Nanobody design against a bacterial transposase

Target transposase: MKRKARKSSGKQKVSAMLLKVAAGYIDLGKTKEQRENYLRSACSAWNIACLPRPKREPAIRQYLKQFQTINQADESDCRGFEEDLRKLIEQKDKLYPNVDIPIIGSQIKITDGREQYIVISARTKKIPAE

Starting nanobody, numbered sequentially along the chain: DVQLQESGGGLVQAGGSLRLSCAASGSLSSMNVMGWWRQAPGKEREFVARIIGGFYTSLADSVKGRFTISIDSAENTLALQMNRLKPEDTAVYYCFAKRGTQYWGQGTQVTVSS

Co-folded model of the target and the binder:
């Protein structure tokens, strides 16, 4: 089944940008449910990469601790997951260093026999300094 | 209580392929960590592949690109597809699952001749 990001007229959508960062990672999932789990963790990597640099390492460690706790997995079980998370953060910085739009929801929807990756992004207004 | 039984081992020429299966008496989808380990003669048991949370897969560096781990929920089996086999892949392969308690299969022999 061919993956499809939502197309926009002249401006790339967050879903398309996420797929440029993470399609190879998401494709590790063999079922739709597995790909949705990979998509959720890719969104977490994206959001961590949207944080200021000093806040990233604490966020990575918090996310990894939650993953270990939820899955009753030990440190050695999760070493590969940590490596992939960090690679995704690095790839986001490489491809989209100036896009700091967090993702607050995601799903895979099947439309016309194709998987469509839908993300809900946080819209952040810049509020002028008082 | 979960019992695990491996199948699909055997003798194969270098460059060949084998598919291992692990059948379980309980639902594999409820296991937090599942995977494959192997032990060659005179060596310690070593990690081959795992699935965490029913989705996240990781493989040992020595088998990346050659081996694939998967779960078939309908058949309640864990599979290891092994391609481009090498003599150094010769070992007893063990199915492993964990949900608080650890479960191991009895192992299946894989022998790769040069």
């Amino acid at each position: 089944m061919k993956r499809k990001a939502r197309k926009s007229s002249g401006k790339q959508k967050v879903s398309a940008m996420l797929l440029k960062v993470a399609a190879g990672y998401i494709d590790l999932g063999k079922t739709k449910e597995q790909r949705e789990n990979y998509l959720r963790s890719a969104c977490s990597a994206w959001n961590i990469a949207c944080l200021p640099r000093p806040k990233r390492e604490p966020a990575i460690r918090q996310y990894l601790k939650q993953f270990q706790t939820i899955n009753q997995a030990d440190e050695s079980d999760c070493r590969g997951f940590e490596e992939d998370l960090r690679k995704l953060i690095e790839q986001k910085d490489k491809l989209y260093p100036n896009v700091d739009i967090p993702i607050i929801g995601s799903q895979i929807k099947i439309t016309d026999g194709r998987e469509q990756y839908i993300v809900i992004s946080a819209r952040t207004k810049k509020i002028p300094a008082e | 209580d979960v019992q695990l039984q491996e199948s699909g081992g055997g003798l194969v020429q270098a460059g060949g392929s084998l598919r291992l299966s692990c059948a379980a008496s309980g639902s594999l989808s409820s296991m937090n960590v599942m995977g494959w380990w192997r032990q060659a003669p005179g060596k310690e048991r070593e990690f081959v592949a795992r699935i965490i949370g029913g989705f996240y897969t990781s493989l040992a560096d020595s088998v990346k690109g050659r081996f694939t781990i998967s779960i078939d929920s309908a058949e309640n089996t864990l599979a290891l597809q092994m391609n481009r086999l090498k003599p150094e892949d010769t070992a007893v392969y063990y199915c492993f699952a964990k949900r608080g308690t650890q479960y191991w299969g009895q192992g299946t022999q894989v022998t790769v001749s040069s």

All structures and effects of sequence changes described here are computed predictions, not measurements.

Round 1. Problem: Is the T57I variant predicted to bind less or more avidly than the starting nanobody? Solution: Less avidly. Thr57, in CDR2, hydrogen-bonds to target Tyr38 through both backbone and side chain. Isoleucine has no hydroxyl and keeps only the backbone bond, which may explain the decline. Only predicted improvements are carried forward, so the starting nanobody remains the working design.

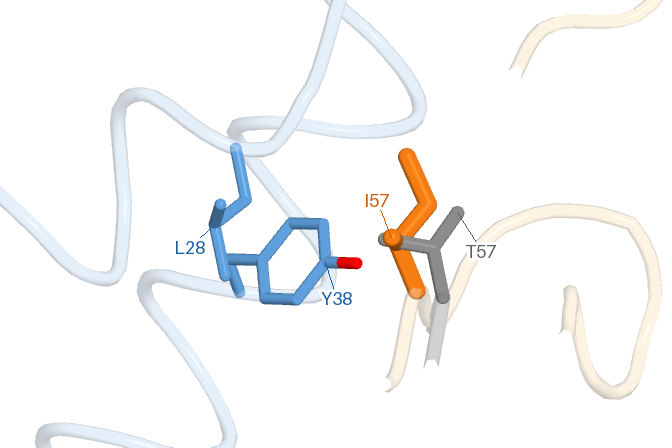
T57I beside target Leu28 and Tyr38, with the old side chain gray, the new one orange and target residues blue. In every panel, a dashed line is a polar contact in that particular model; the text counts only contacts that most of the models share.

Round 2. Problem: With K98Y, does the modelled binder become less sticky toward the target? Solution: Yes, much less. Lys98, in CDR3, forms a salt bridge with target Asp77, whereas the variant has no reliably predicted placement. Tyrosine probably suits this acidic spot poorly, being both uncharged and bulky.

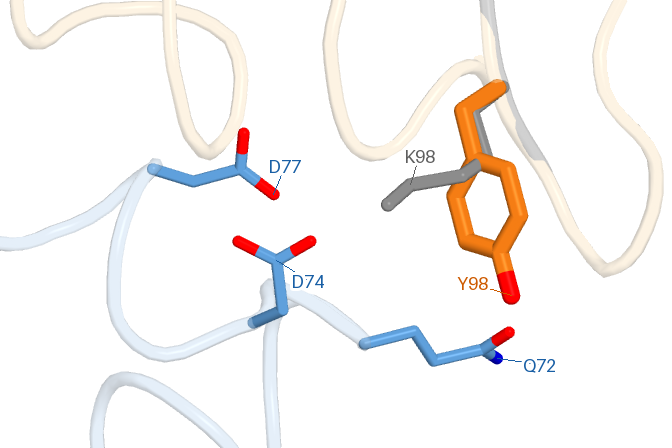
K98Y overlaid on the earlier pose, with target Gln72, Asp74 and Asp77.

Round 3. Problem: Is the predicted effect of G53Q on affinity positive, negative or null? Solution: Negative. Gly53, in CDR2, only grazes target Asn71. Glutamine packs against that residue, and binder Tyr56 gains contact with target Tyr25. These added contacts do not explain the decline; perhaps the loop benefits from glycine's backbone freedom here.

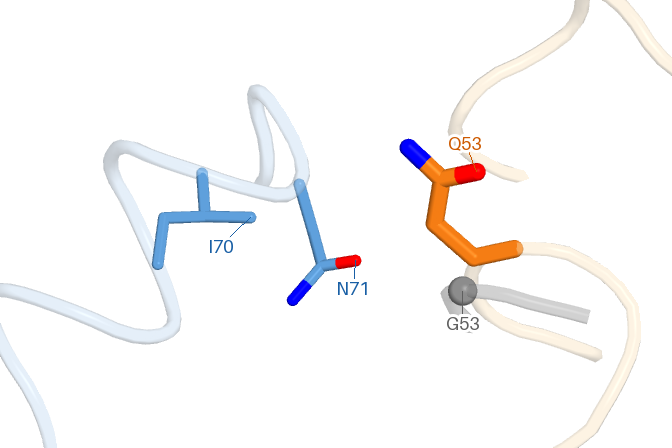
G53Q beside target Ile70 and Asn71.

Round 4. Problem: Would Y56K be worth keeping for binding? Solution: No, predicted binding falls sharply. Tyr56, in CDR2, rests against target Tyr38, Gly80, Phe81 and Asp84, hydrogen-bonding to Asp84 and the backbones of Gly80 and Phe81. With lysine, the complex becomes uncertain. A flexible, charged chain seems a poor substitute for the ring and hydroxyl, even with an acid nearby.

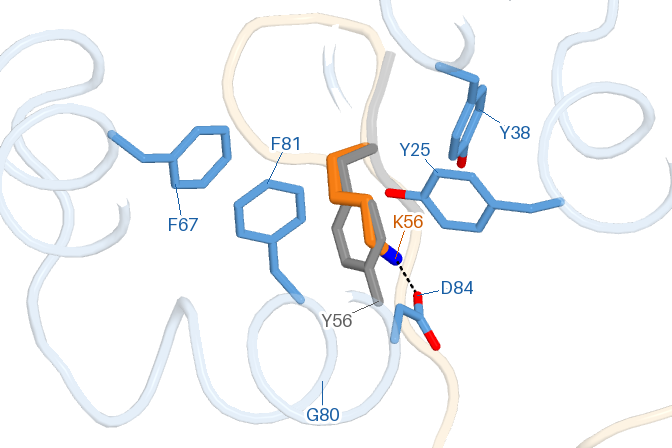
Y56K with target Tyr38, Gly80, Phe81 and Asp84.

Round 5. Problem: Is the F55T variant expected to bind less or more avidly than the working design? Solution: Less avidly. Phe55, in CDR2, lies against target Gln34, Asn37, Tyr38 and Phe67. Threonine retains Gln34 and hydrogen-bonds to Asn37, but loses both aromatic partners and the backbone bond to Tyr38. Binder Gly54 also loses its bond to target Gln34. A small polar group apparently cannot replace the ring's broad surface.

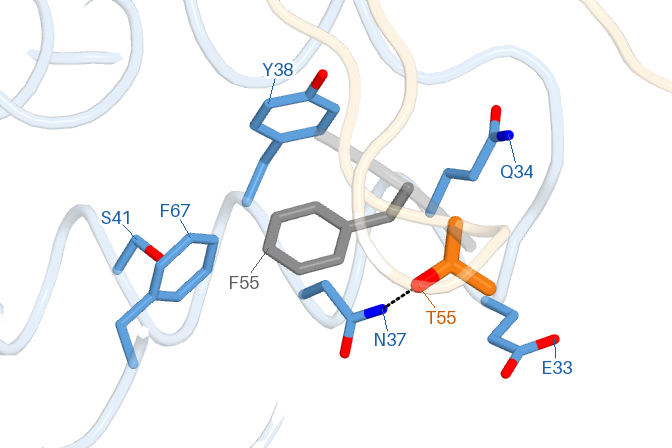
F55T with target Gln34, Asn37, Tyr38 and Phe67.

Round 6. Problem: Do I52S, F55L and G100R together make the modelled binder less sticky? Solution: Yes, far less. Originally, Ile52 in CDR2 packs against target Phe67, Asn71, Asp77 and Cys78, Phe55 supplies its ring, and the backbone of Gly100 in CDR3 bonds to target Gln72. The variant yields no dependable arrangement. Lost hydrophobic bulk is a plausible cause, but no single replacement can be blamed.

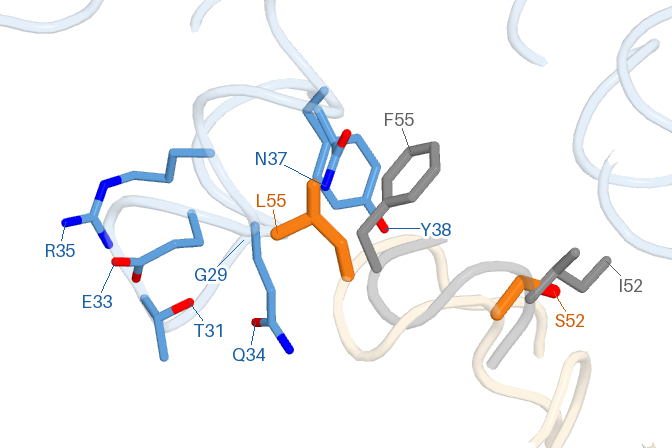
F55L and I52S overlaid on the earlier pose, with target Gln34, Asn37 and Tyr38.

Round 7. Problem: Is the combined effect of S29D, M34V and G54S on predicted affinity positive, negative or null? Solution: Negative. Binder positions 29 and 34, in CDR1, make no stable target contact before or after. Ser54 loses glycine's backbone bond to target Gln34, packing by binder Val33, Ile52 and Phe55 thins, and binder Lys64 nears the like-charged target Lys87. Any of these shifts could contribute, and the replacements' roles cannot be separated.

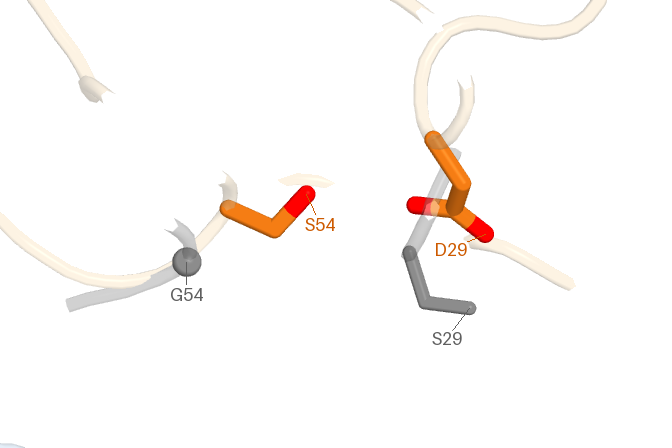
G54S and S29D, with no target residue close enough to be drawn.

Round 8. Problem: Would Y56F be worth adopting? Solution: No, predicted binding declines. Phenylalanine preserves the ring's packing and even adds target Tyr25, but the hydrogen bonds to target Gly80, Phe81 and Asp84 disappear. Since only a hydroxyl is removed, those bonds likely matter. The milder loss than with lysine suggests that the ring contributes too.

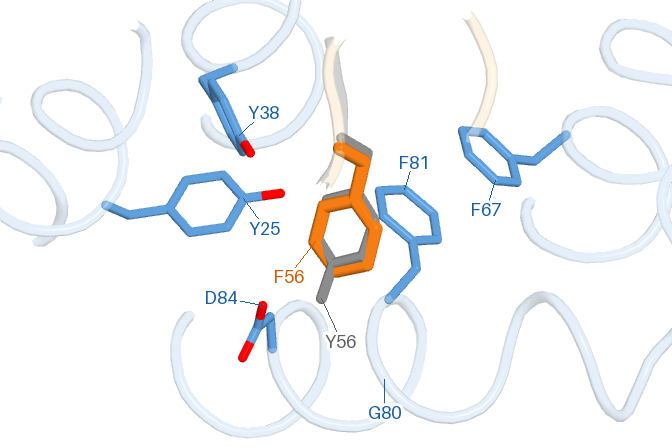
Y56F with target Tyr25, Tyr38, Gly80, Phe81 and Asp84.

Round 9. Problem: With G53Q, G54H and T57F, is the binder predicted to hold the target less or more avidly? Solution: Far less avidly. The original CDR2 residues brush target Asn71 and hydrogen-bond to target Gln34 and Tyr38, respectively. With all three enlarged, the binder cannot be placed with confidence. G53Q is unfavorable alone, but this round says little about the other two individually.

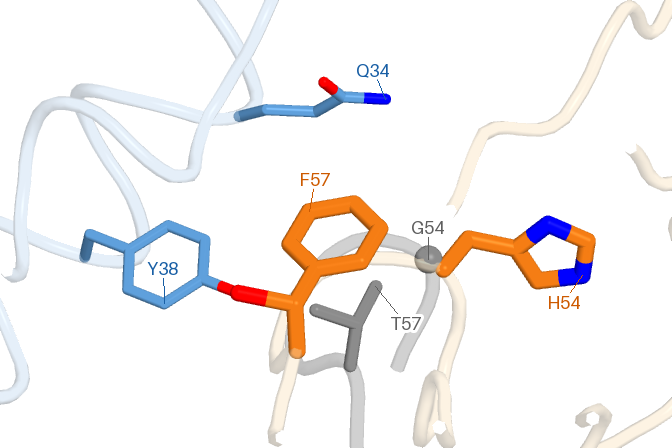
T57F and G54H with target Gln34 and Tyr38.

Round 10. Problem: Does R50G make the modelled binder less sticky? Solution: Yes, markedly. Arg50, in CDR2, packs against target Asp77 and forms a salt bridge with it. Glycine offers neither reach nor charge, and no trustworthy complex emerges. Either loss could be responsible.

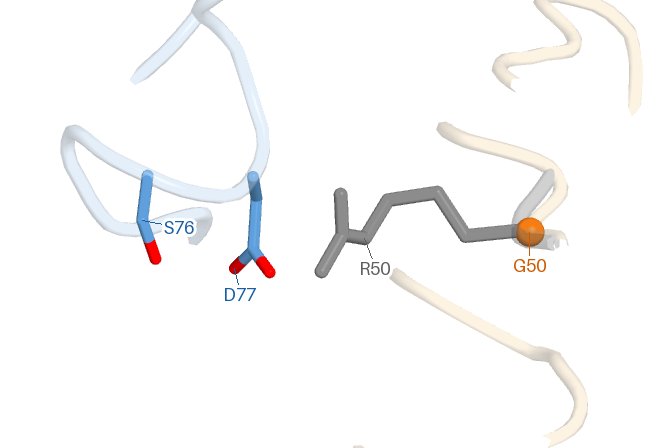
R50G overlaid on the earlier pose, with target Ser76 and Asp77.

Round 11. Problem: Is the expected effect of K98S on affinity positive, negative or null? Solution: Negative. Short, neutral serine gives up the salt bridge to target Asp77 and makes no lasting contact instead. Together with the larger drop for tyrosine, this suggests that charge matters here and that unsuitable bulk costs extra.

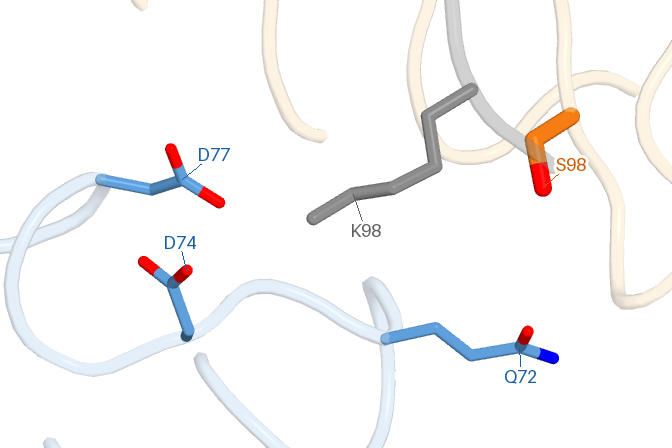
K98S with target Gln72, Asp74 and Asp77.

Round 12. Problem: Would Y56G, K98L and R99Y together be worth keeping? Solution: No, predicted binding drops steeply. They remove Tyr56's packing and hydrogen bonds, Lys98's salt bridge, and Arg99's glancing contact with target Gln72. The variant's position on the target is unresolved. The first two positions are sensitive individually, so the role of R99Y remains unknown.

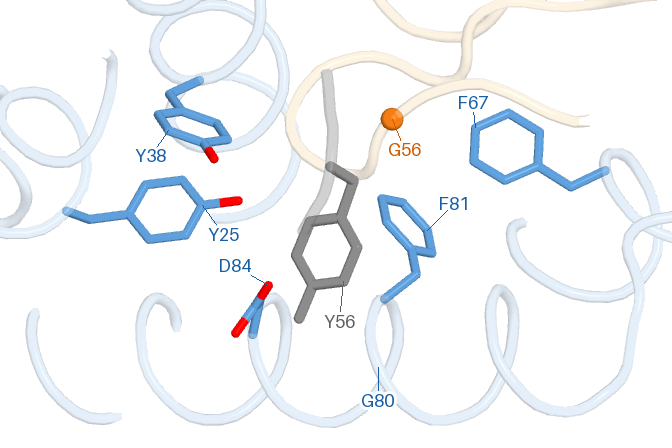
Y56G with target Tyr38, Gly80, Phe81 and Asp84.

Round 13. Problem: Is the variant with R50Y, T57I and S58H predicted to bind less or more avidly? Solution: Much less avidly. It lacks the charge that pairs with target Asp77 and the hydroxyl that bonds to target Tyr38, while Ser58, also in CDR2, has no regular contact to lose. No convincing binding geometry results. This fits rounds 1 and 10, without isolating a cause.

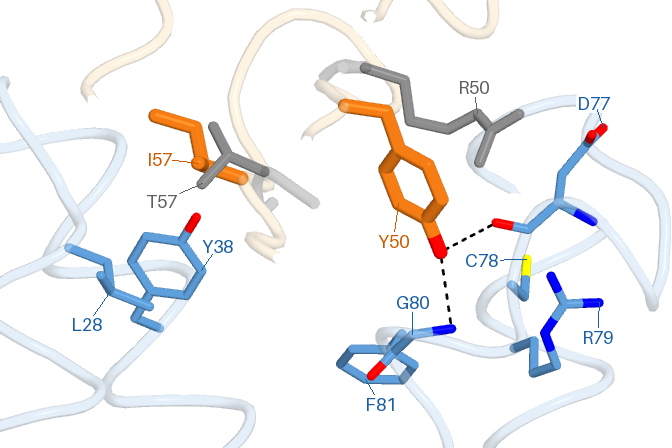
R50Y and T57I with target Tyr38, Asp77 and Cys78.

Round 14. Problem: With G100K, does the modelled binder become less sticky? Solution: No, it is about equally sticky. Glycine's backbone hydrogen bond to target Gln72 gives way to a faint contact from lysine, so that bond appears dispensable. The working design keeps glycine.

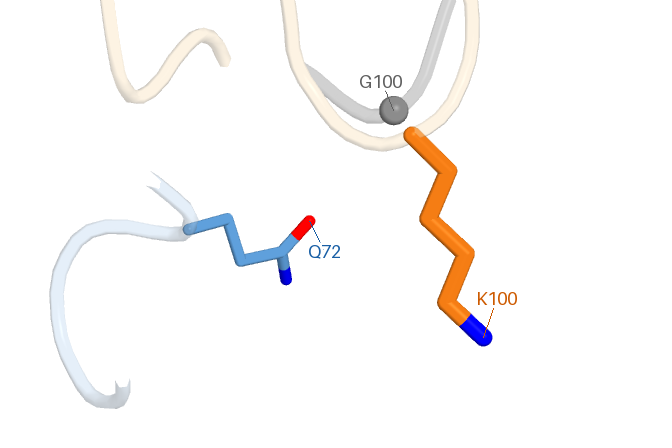
G100K beside target Gln72.

Round 15. Problem: Is the predicted effect of G54H on affinity positive, negative or null? Solution: Strongly positive. Histidine keeps glycine's backbone bond to target Gln34 and adds no contact, while binder Asn32 stops packing against target Gln72. The contacts do not account for the gain, though histidine might favor a useful CDR2 shape. G54H joins the working design, despite belonging to the unfavorable combination in round 9.

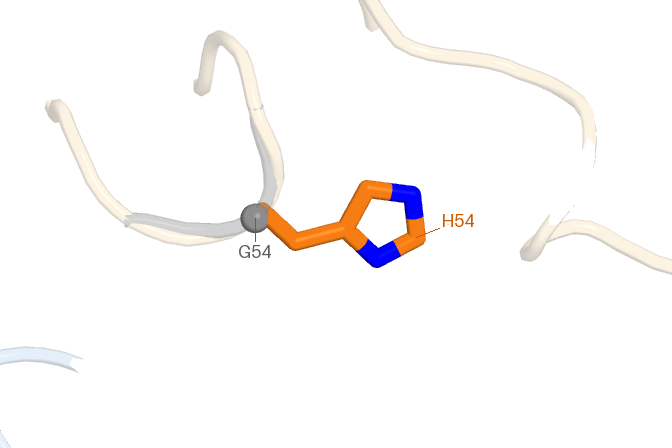
G54H, with no target residue close enough to be drawn.

Round 16. Problem: Would T57L be worth adding to the new working design? Solution: No, predicted binding declines. In this background, threonine and leucine both show just the backbone bond to target Tyr38, leaving the decline unexplained by contacts. As with isoleucine, a hydrophobic side chain here is no help by itself.

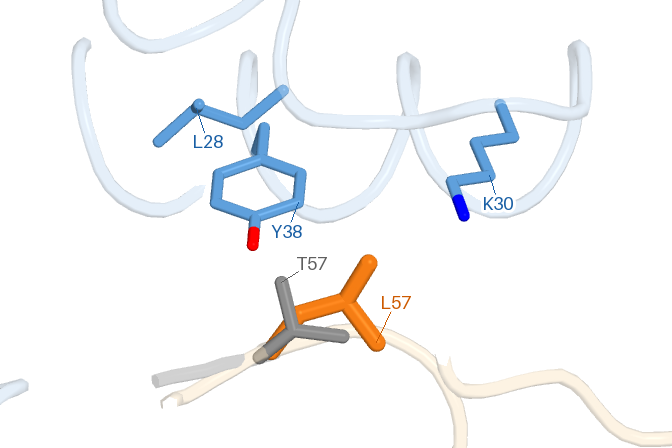
T57L with target Leu28, Lys30 and Tyr38.

Round 17. Problem: With N32G, T57L and S58N, is the binder expected to bind less or more avidly than the working design? Solution: More avidly. Gly32, in CDR1, largely gives up packing against target Asn71, and position 58 still has no stable contact. Leu57 keeps its backbone bond and now packs against target Lys30, probably along that side chain's hydrocarbon stretch. Binder Val33 gains target Asp77, and binder Gly100 forms a backbone-to-backbone bond with target Gln72. Meanwhile Arg50 loses its salt bridge and hydrogen bond to target Asp77, and His54 its bond to target Gln34. Because T57L alone is unfavorable, the gain seems to need one or both companions. All three are carried forward.

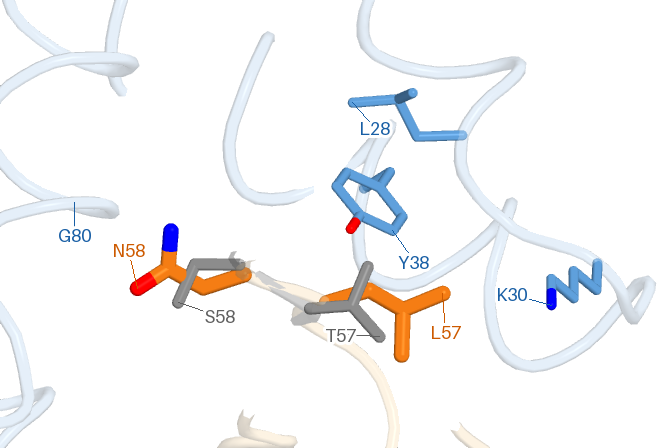
T57L and S58N with target Leu28, Lys30, Tyr38 and Gly80.

Round 18. Problem: Does F55W make the modelled binder less sticky? Solution: No, it becomes stickier. Tryptophan keeps phenylalanine's contacts with target Gln34, Asn37, Tyr38 and Phe67 and extends to target Phe81. Binder His54 also regains its backbone bond to target Gln34. The larger ring probably fills this aromatic patch better, consistent with the decline for threonine. F55W is kept.

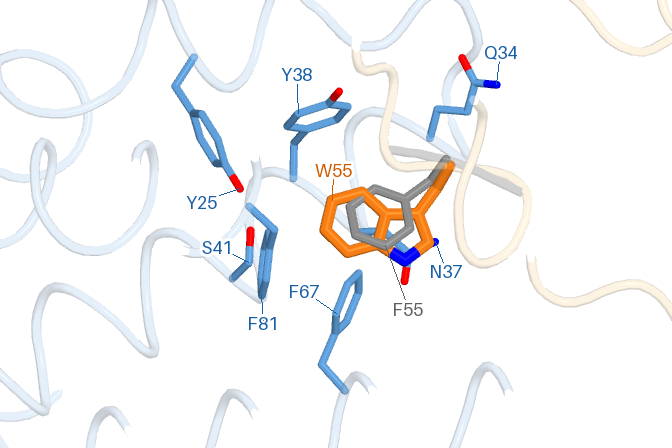
F55W with target Gln34, Asn37, Tyr38, Phe67 and Phe81.

The best design overall carries N32G, G54H, F55W, T57L and S58N. It has a confidently modelled interface and is predicted to bind far better than the starting nanobody.

Final sequence: DVQLQESGGGLVQAGGSLRLSCAASGSLSSMGVMGWWRQAPGKEREFVARIIGHWYLNLADSVKGRFTISIDSAENTLALQMNRLKPEDTAVYYCFAKRGTQYWGQGTQVTVSS

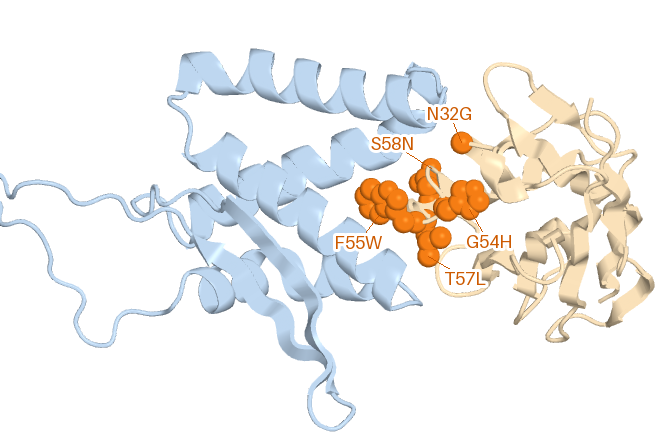
The final complex, with the target pale blue, the binder pale orange and side chains that differ from the start as orange spheres.

The predictions favor a binder whose CDR2 covers the target's helical patch around Tyr38, Phe67 and Phe81. Binder position 55 prefers a large aromatic, with tryptophan the best tried. Position 56 prefers tyrosine, whose ring packs while its hydroxyl bonds to target Gly80, Phe81 and Asp84. Ile52 adds hydrophobic packing, although it is never tested alone. Histidine is favored at 54 for reasons the contacts leave open, and leucine at 57 only in combination with Gly32 and Asn58.

At the target's acidic patch, the predictions favor Lys98, which finally bridges both Asp74 and Asp77, and Arg50, which still packs against Asp77 without its salt bridge. Binder position 100 tolerates lysine. The changes to avoid are replacing the basic residues at 50 or 98 with neutral ones, losing the ring at 55 or 56, removing the hydroxyl at 56, and putting glutamine in place of Gly53.